Tuning a minibinder against a staphylococcal pathogenicity island protein

The target is a pathogenicity island protein from Staphylococcaceae, or possibly one domain of it. The binding site is a set of strands and neighboring loops, where exposed nonpolar side chains lie among charged and polar ones.

Target sequence: MIITSGQATIDDRARNIGLIVGIPYELYMWTVSRYSTLYMEYINNKWIVWRETYDSNKPNCISYKNIACSNDFNKVLTSAKKYMSYVKSKRSEDK

The starting design is a helical minibinder of 73 residues: MKESIKENLEKIQAYFGAFPKEFFGFLEAIEDPNHQRMVLIQYIERLLIRPKKSPDDTDGLIKILEDLLKELN

Predicted structure:
């Protein structure tokens, strides 16, 4: 990995919206709730962001939601940010 | 999370350098054990399909990852 002064990597841009870097340049993650994780992944020349939901008592994912898919990183990151903002606003309403 | 899983995750971190540390913190923060398990399975599967840059250690890493998947399932 080459880090140059004055340039933000896509990993840095993902971190700026609250994602963590699981695999540099390929996989980012965010905890949606106690039972759900959002993933953003580069695969087959496309970025995809989706959410999986799990049950405490079942061995497999119980729900899968595709949020965005595009070869344009900026479009997918923007979609992820919008979704994360929606989730955060729902959490605030519980207070 | 089981101590044996933590030990294997630390071996993975040593092999890849710094990038798994952020993931390990993320994983440890997940409260539901099945949610934590599933996130770890997803992560390991992505590591297994990722091209390796260090051929000398590639077989050792693959074995660690496969053993973790077997334990998690």
């Amino acid at each position: 990995m080459i880090i140059t002064s004055g340039q933000a990597t896509i990993d840095d841009r993902a971190r700026n919206i609250g994602l963590i870097v699981g695999i540099p340049y390929e996989l980012y993650m965010w905890t949606v709730s106690r039972y759900s994780t959002l993933y953003m992944e580069y695969i087959n020349n496309k970025w995809i962001v989706w959410r999986e939901t799990y049950d405490s008592n079942k061995p497999n994912c119980i729900s899968y939601k595709n949020i965005a898919c595009s070869n344009d990183f900026n479009k997918v990151l923007t979609s992820a940010k919008k979704y994360m903002s929606y989730v955060k606003s729902k959490r605030s309403e519980d207070k | 999370m089981k101590e044996s899983i933590k030990e294997n995750l630390e071996k993975i971190q040593a092999y890849f350098g710094a990038f798994p540390k952020e993931f390990f913190g993320f994983l440890e923060a997940i409260e539901d054990p099945n949610h934590q398990r599933m996130v770890l399975i997803q992560y390991i599967e992505r590591l297994l399909i990722r091209p390796k840059k260090s051929p000398d250690d590639t077989d050792g890493l693959i074995k660690i990852l496969e053993d973790l998947l077997k334990e998690l399932n």

All structures and binding outcomes here are computed predictions, not experimental measurements. Each round mutates the parent sequence, meaning the best design so far.

Round 1 pairs F26->Q/D32->Y, and the variant scores far below the starting design. In the binder's second helix, F26 lies against target I20, M29, W30, T31 and T37, whereas glutamine reaches only I20. In the following loop, tyrosine trades the hydrogen bond from D32 to target S56 for bonds to R34 and Y35. Lost aromatic packing is the likely cause, though the mutations are not tested separately. Neither is kept.

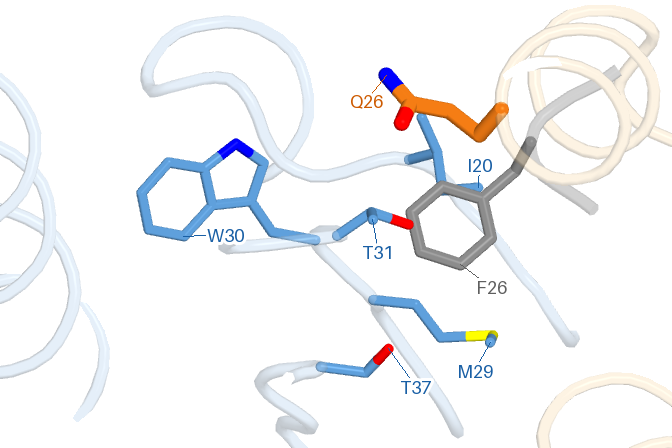
F26->Q beside target I20, M29, W30, T31 and T37, with the old side chain gray, the new one orange and target residues blue. These views use one predicted model apiece and draw its polar contacts as dashes; the discussion ignores those that don't recur across predictions.

Round 2, E22->D/Q42->V, scores about level with the parent sequence, which stays in place. Binder E22, in the second helix, forms a salt bridge with target R15 and a hydrogen bond to the backbone of V21. The shorter aspartate loses both and only grazes target I20. In the third helix, valine keeps Q42's contact with target Y39 but cannot hydrogen bond to E52. The contacts do not explain why these losses cost so little.

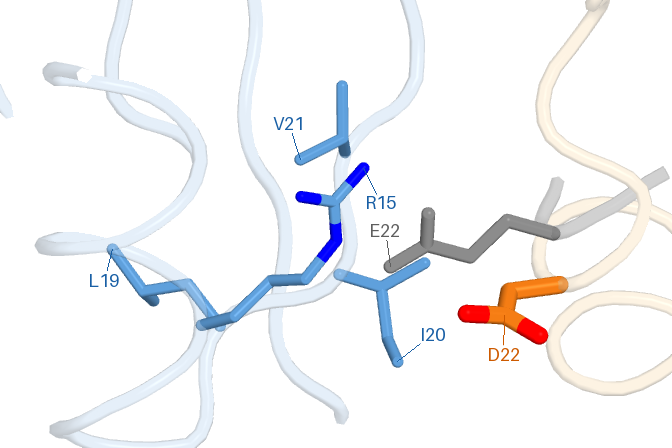
E22->D with target R15, L19, I20 and V21.

In round 3, Q42->T alone makes no appreciable difference and is not retained. Threonine also rests against target Y39 without the bond to E52, which suggests that this bond is dispensable.

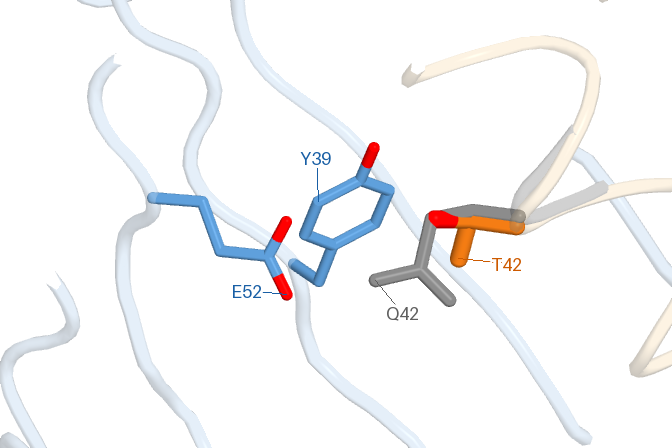
Q42->T with target Y39 and E52.

Round 4 tries D32->E, and the calculation has no real preference. The longer loop side chain still touches target Y35 and S56, and it reaches R34 while giving up the hydrogen bond to S56. The changes may offset each other. The binder keeps D32.

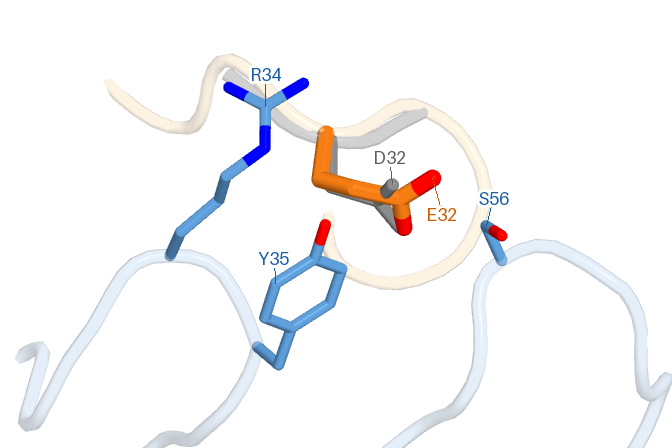
D32->E beside target R34, Y35 and S56.

M38->Q, in round 5, roughly ties with the parent sequence. From the third helix, either side chain lies against target Y54. Glutamine adds a hydrogen bond to the backbone of target P59, while binder Y43 loses contact with target M29. With no net gain, methionine stays.

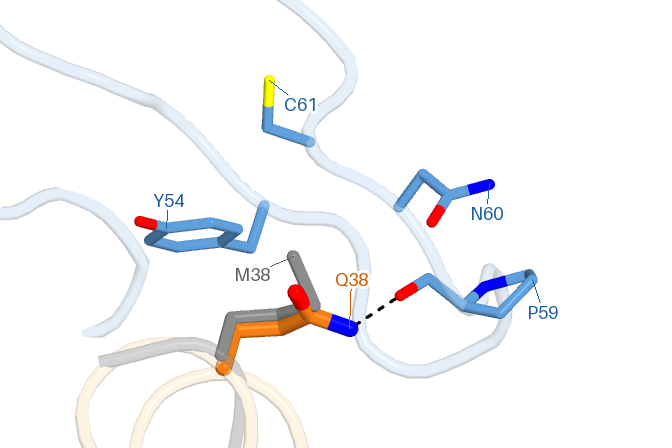
M38->Q with target Y54, P59, N60 and C61.

Round 6 combines F19->W/Q42->T and gives a better predicted binder. Tryptophan, in the loop before the second helix, covers target I23 and P24 as phenylalanine does. Threonine again holds target Y39 and drops the bond to E52. Since Q42->T is neutral alone, the gain probably comes from position 19 or from the combination, although the larger ring finds no new partners. Both mutations enter the parent sequence.

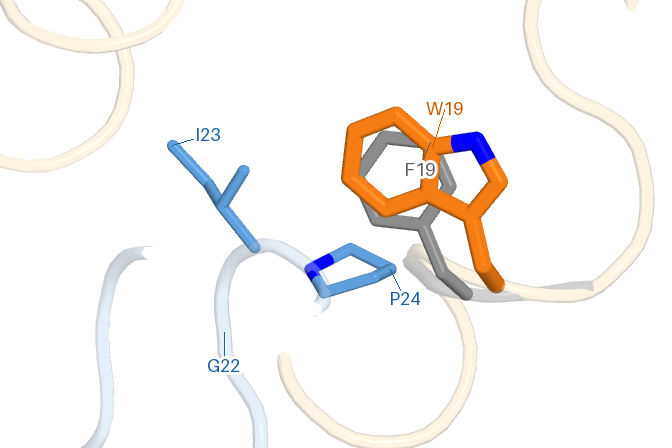
F19->W beside target G22, I23 and P24.

Round 7 changes the same position with W19->N, which scores above the new parent sequence and is carried forward. Asparagine gives up the packing on target I23 and P24 and has no lasting contact of its own. Elsewhere, binder A18 now meets target P24, binder Y43 meets target L27, and binder T42 hydrogen bonds to target E52, though some other packing is lost. A small polar residue may let the loop and nearby helices settle differently. The calculation evidently does not require a ring here.

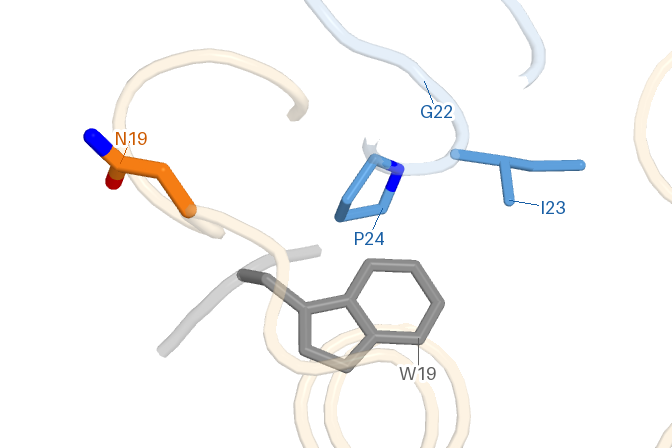
W19->N near target G22, I23 and P24.

In round 8, V39->I leaves predicted binding essentially unchanged. Both branched side chains reach from the third helix to target T37, so the extra carbon seems to fit without adding much. The parent sequence keeps valine.

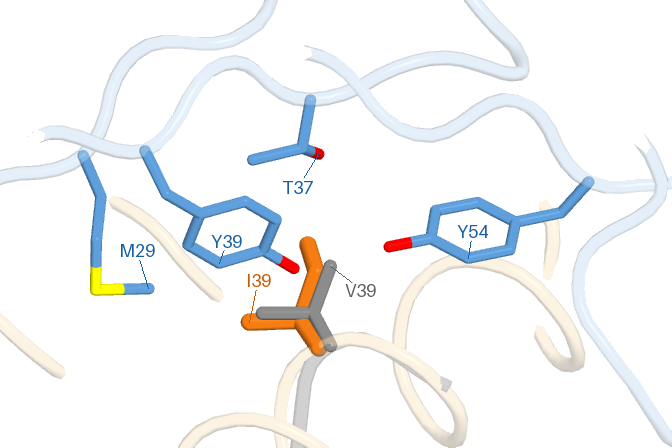
V39->I with target M29, T37, Y39 and Y54.

Round 9, V39->Q/R46->L, is disfavored by the calculation. Glutamine still touches target T37, but puts a polar group where nonpolar valine and isoleucine both sit comfortably. Farther along the third helix, leucine exchanges R46's salt bridge with target E41 for nonpolar contact with L27 and W50. Either mutation could be responsible, and both are dropped.

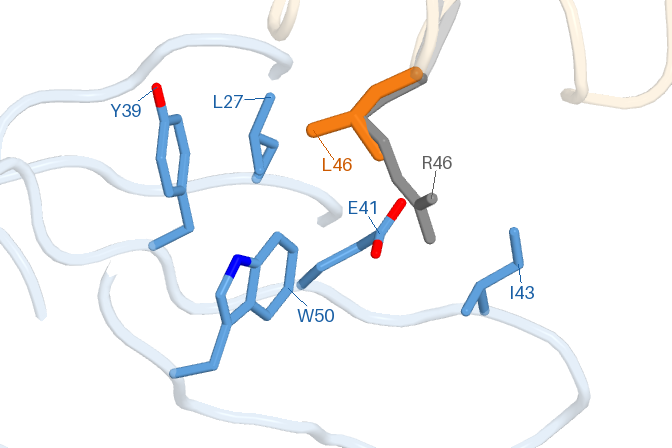
R46->L among target L27, Y39, E41, I43 and W50.

Round 10 makes E22->L, a poorer predicted binder. Leucine loses the salt bridge to target R15 and the backbone bond to V21, and only brushes I20. Aspartate loses these too in round 2 without an evident penalty, so negative charge near R15 may matter more than the exact contacts. That comparison is tentative, because round 2 has a different parent sequence and a second mutation. The binder retains E22.

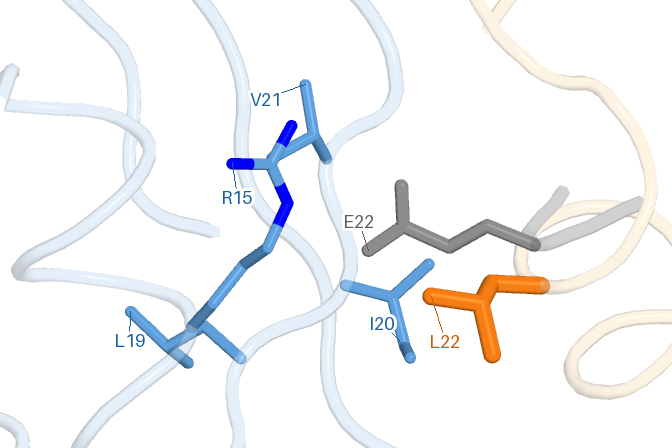
E22->L with target R15, L19, I20 and V21.

With I30->K/I49->Y, round 11 scores below the parent sequence. In the loop after the second helix, lysine turns a glancing contact with target T31 into a hydrogen bond. In the third helix, tyrosine fails to keep I49's packing against target I43. Binder E22 also loses its hold on target V21. These losses may outweigh the new bond, but the two mutations' effects cannot be separated, and neither is kept.

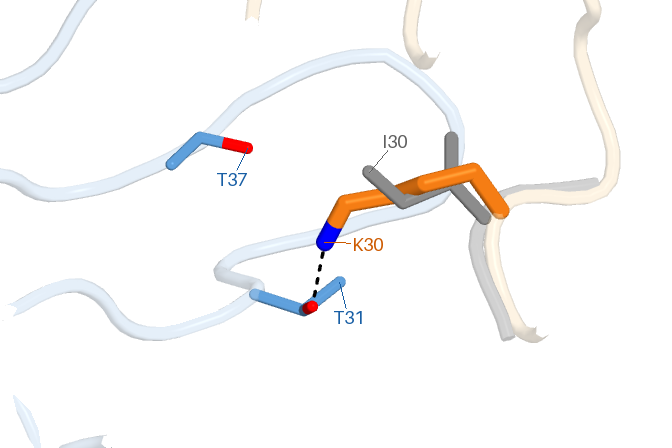
I30->K near target T31 and T37.

Round 12 tests Y43->E, which the calculation strongly disfavors. Binder Y43, in the third helix, lies against target G22 and L27 and hydrogen bonds to the G22 backbone. Glutamate keeps only the packing on G22. Glycine has no side chain, so it leaves room for a ring to approach the strand, and replacing that ring probably also leaves an unpaired charge in nonpolar surroundings. Tyrosine stays.

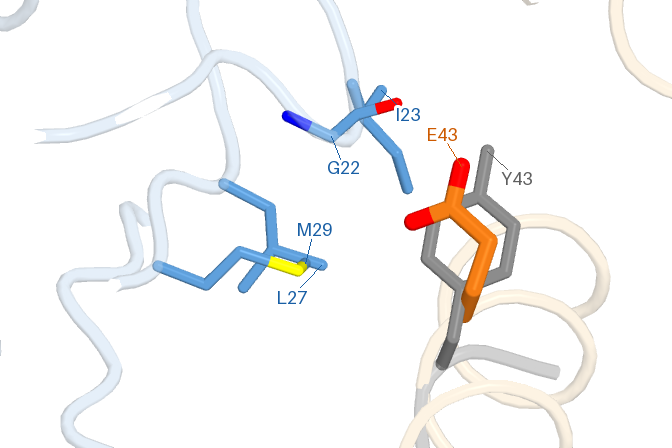
Y43->E with target G22, I23, L27 and M29.

F23->Y, in round 13, scores about the same as the parent sequence and is set aside. In the second helix, phenylalanine only skims target I20, G22 and M29, while tyrosine sits more firmly on M29. Losses elsewhere, including binder A18's contact with target P24, may cancel any benefit.

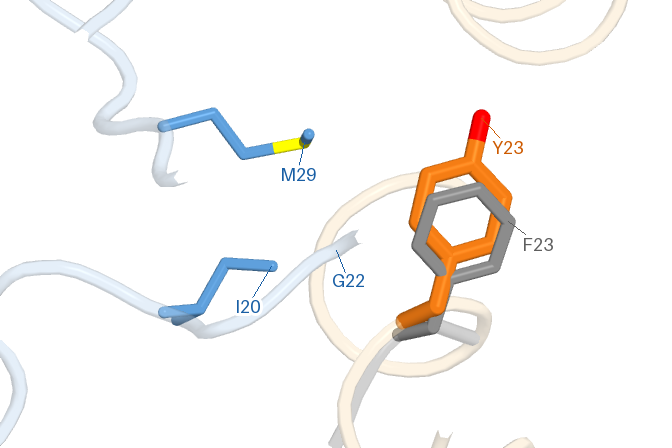
F23->Y beside target I20, G22 and M29.

Round 14 introduces P51->L, and the calculation favors it. Neither residue, at the end of the third helix, makes sustained contact with the target, so the effect is presumably indirect. Proline lacks the backbone NH used in helical hydrogen bonding, and leucine may steady the helix that carries much of the interface. Binder F23 gains packing on target M29 and binder R46 on target L27, although binder T42 loses its bond to target E52. L51 joins the parent sequence.

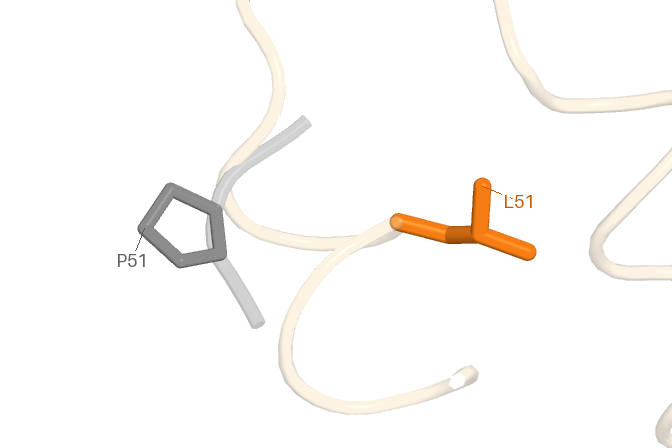
P51->L, with the old binder laid onto the new pose and no target residue close enough to draw.

Round 15, H35->Q/M38->R, comes out about even. Early in the third helix, H35 touches target R34, Y35, S36 and Y54, and hydrogen bonds to T37 and the R34 backbone. Glutamine keeps the T37 bond and the packing on R34 and Y54, but bonds to the backbone at target S33 and S36 instead. Arginine preserves M38's contact with target Y54 and swaps N60 for I62. One arrangement seems to substitute for the other, and the parent sequence is unchanged.

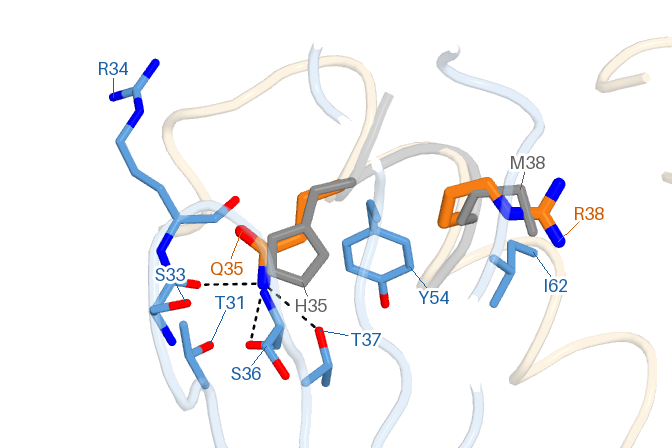
H35->Q/M38->R with target S33, R34, S36, T37, Y54 and I62.

In round 16, H35->K scores on a par with the parent sequence and is not adopted. Lysine also bonds to the backbone of target S33 and S36 and leans on R34 and Y54, though it lacks histidine's bond to T37. This spot appears to accept several hydrogen bond donors.

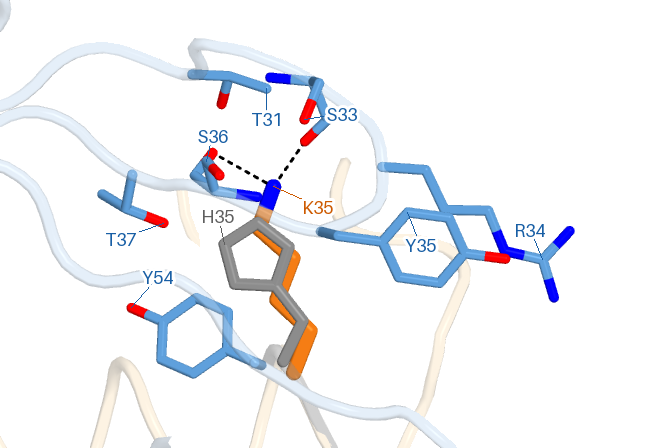
H35->K with target S33, R34, Y35, S36, T37 and Y54.

The best design overall comes from round 14. It differs from the start by F19->N/Q42->T/P51->L and is a far better predicted binder, with a confidently modelled interface.

Final sequence: MKESIKENLEKIQAYFGANPKEFFGFLEAIEDPNHQRMVLITYIERLLIRLKKSPDDTDGLIKILEDLLKELN

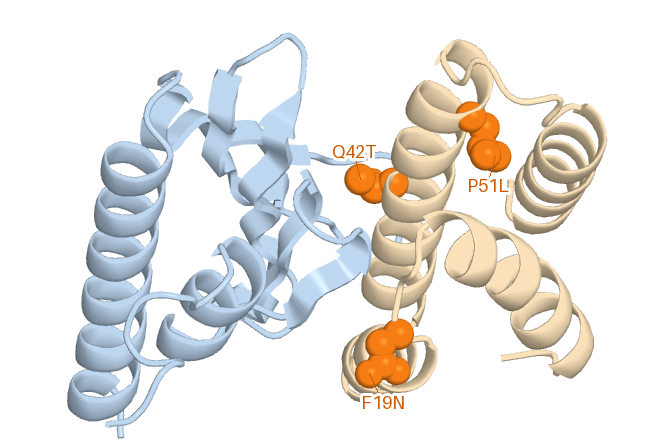
The whole final complex, with the target pale blue, the binder pale orange and the side chains that differ from the start as orange spheres.

Against this target, the predictions favor aromatic side chains over the nonpolar part of the strands. The clearest case is binder Y43, which packs on target G22 and L27 and bonds to the backbone. Binder F26, over target I20, M29 and W30, probably plays a similar role, though its evidence comes from a paired mutation. The predictions also favor an acidic residue at binder position 22, near target R15. Paired mutations give more tentative support for a small branched residue at 39, arginine at 46 opposite target E41, and isoleucine at 49 against target I43.

Other binder positions allow more choice: aspartate or glutamate at 32, a hydrogen bond donor at 35, a long side chain at 38 that reaches target Y54, and glutamine, threonine or valine at 42 against target Y39. Residues without direct contact matter too, with asparagine favored at 19 and leucine over proline at 51. The changes to avoid, by these calculations, are making the aromatic anchors polar or charged and replacing salt-bridging residues with nonpolar ones. An extra hydrogen bond alone is no assurance of better predicted binding.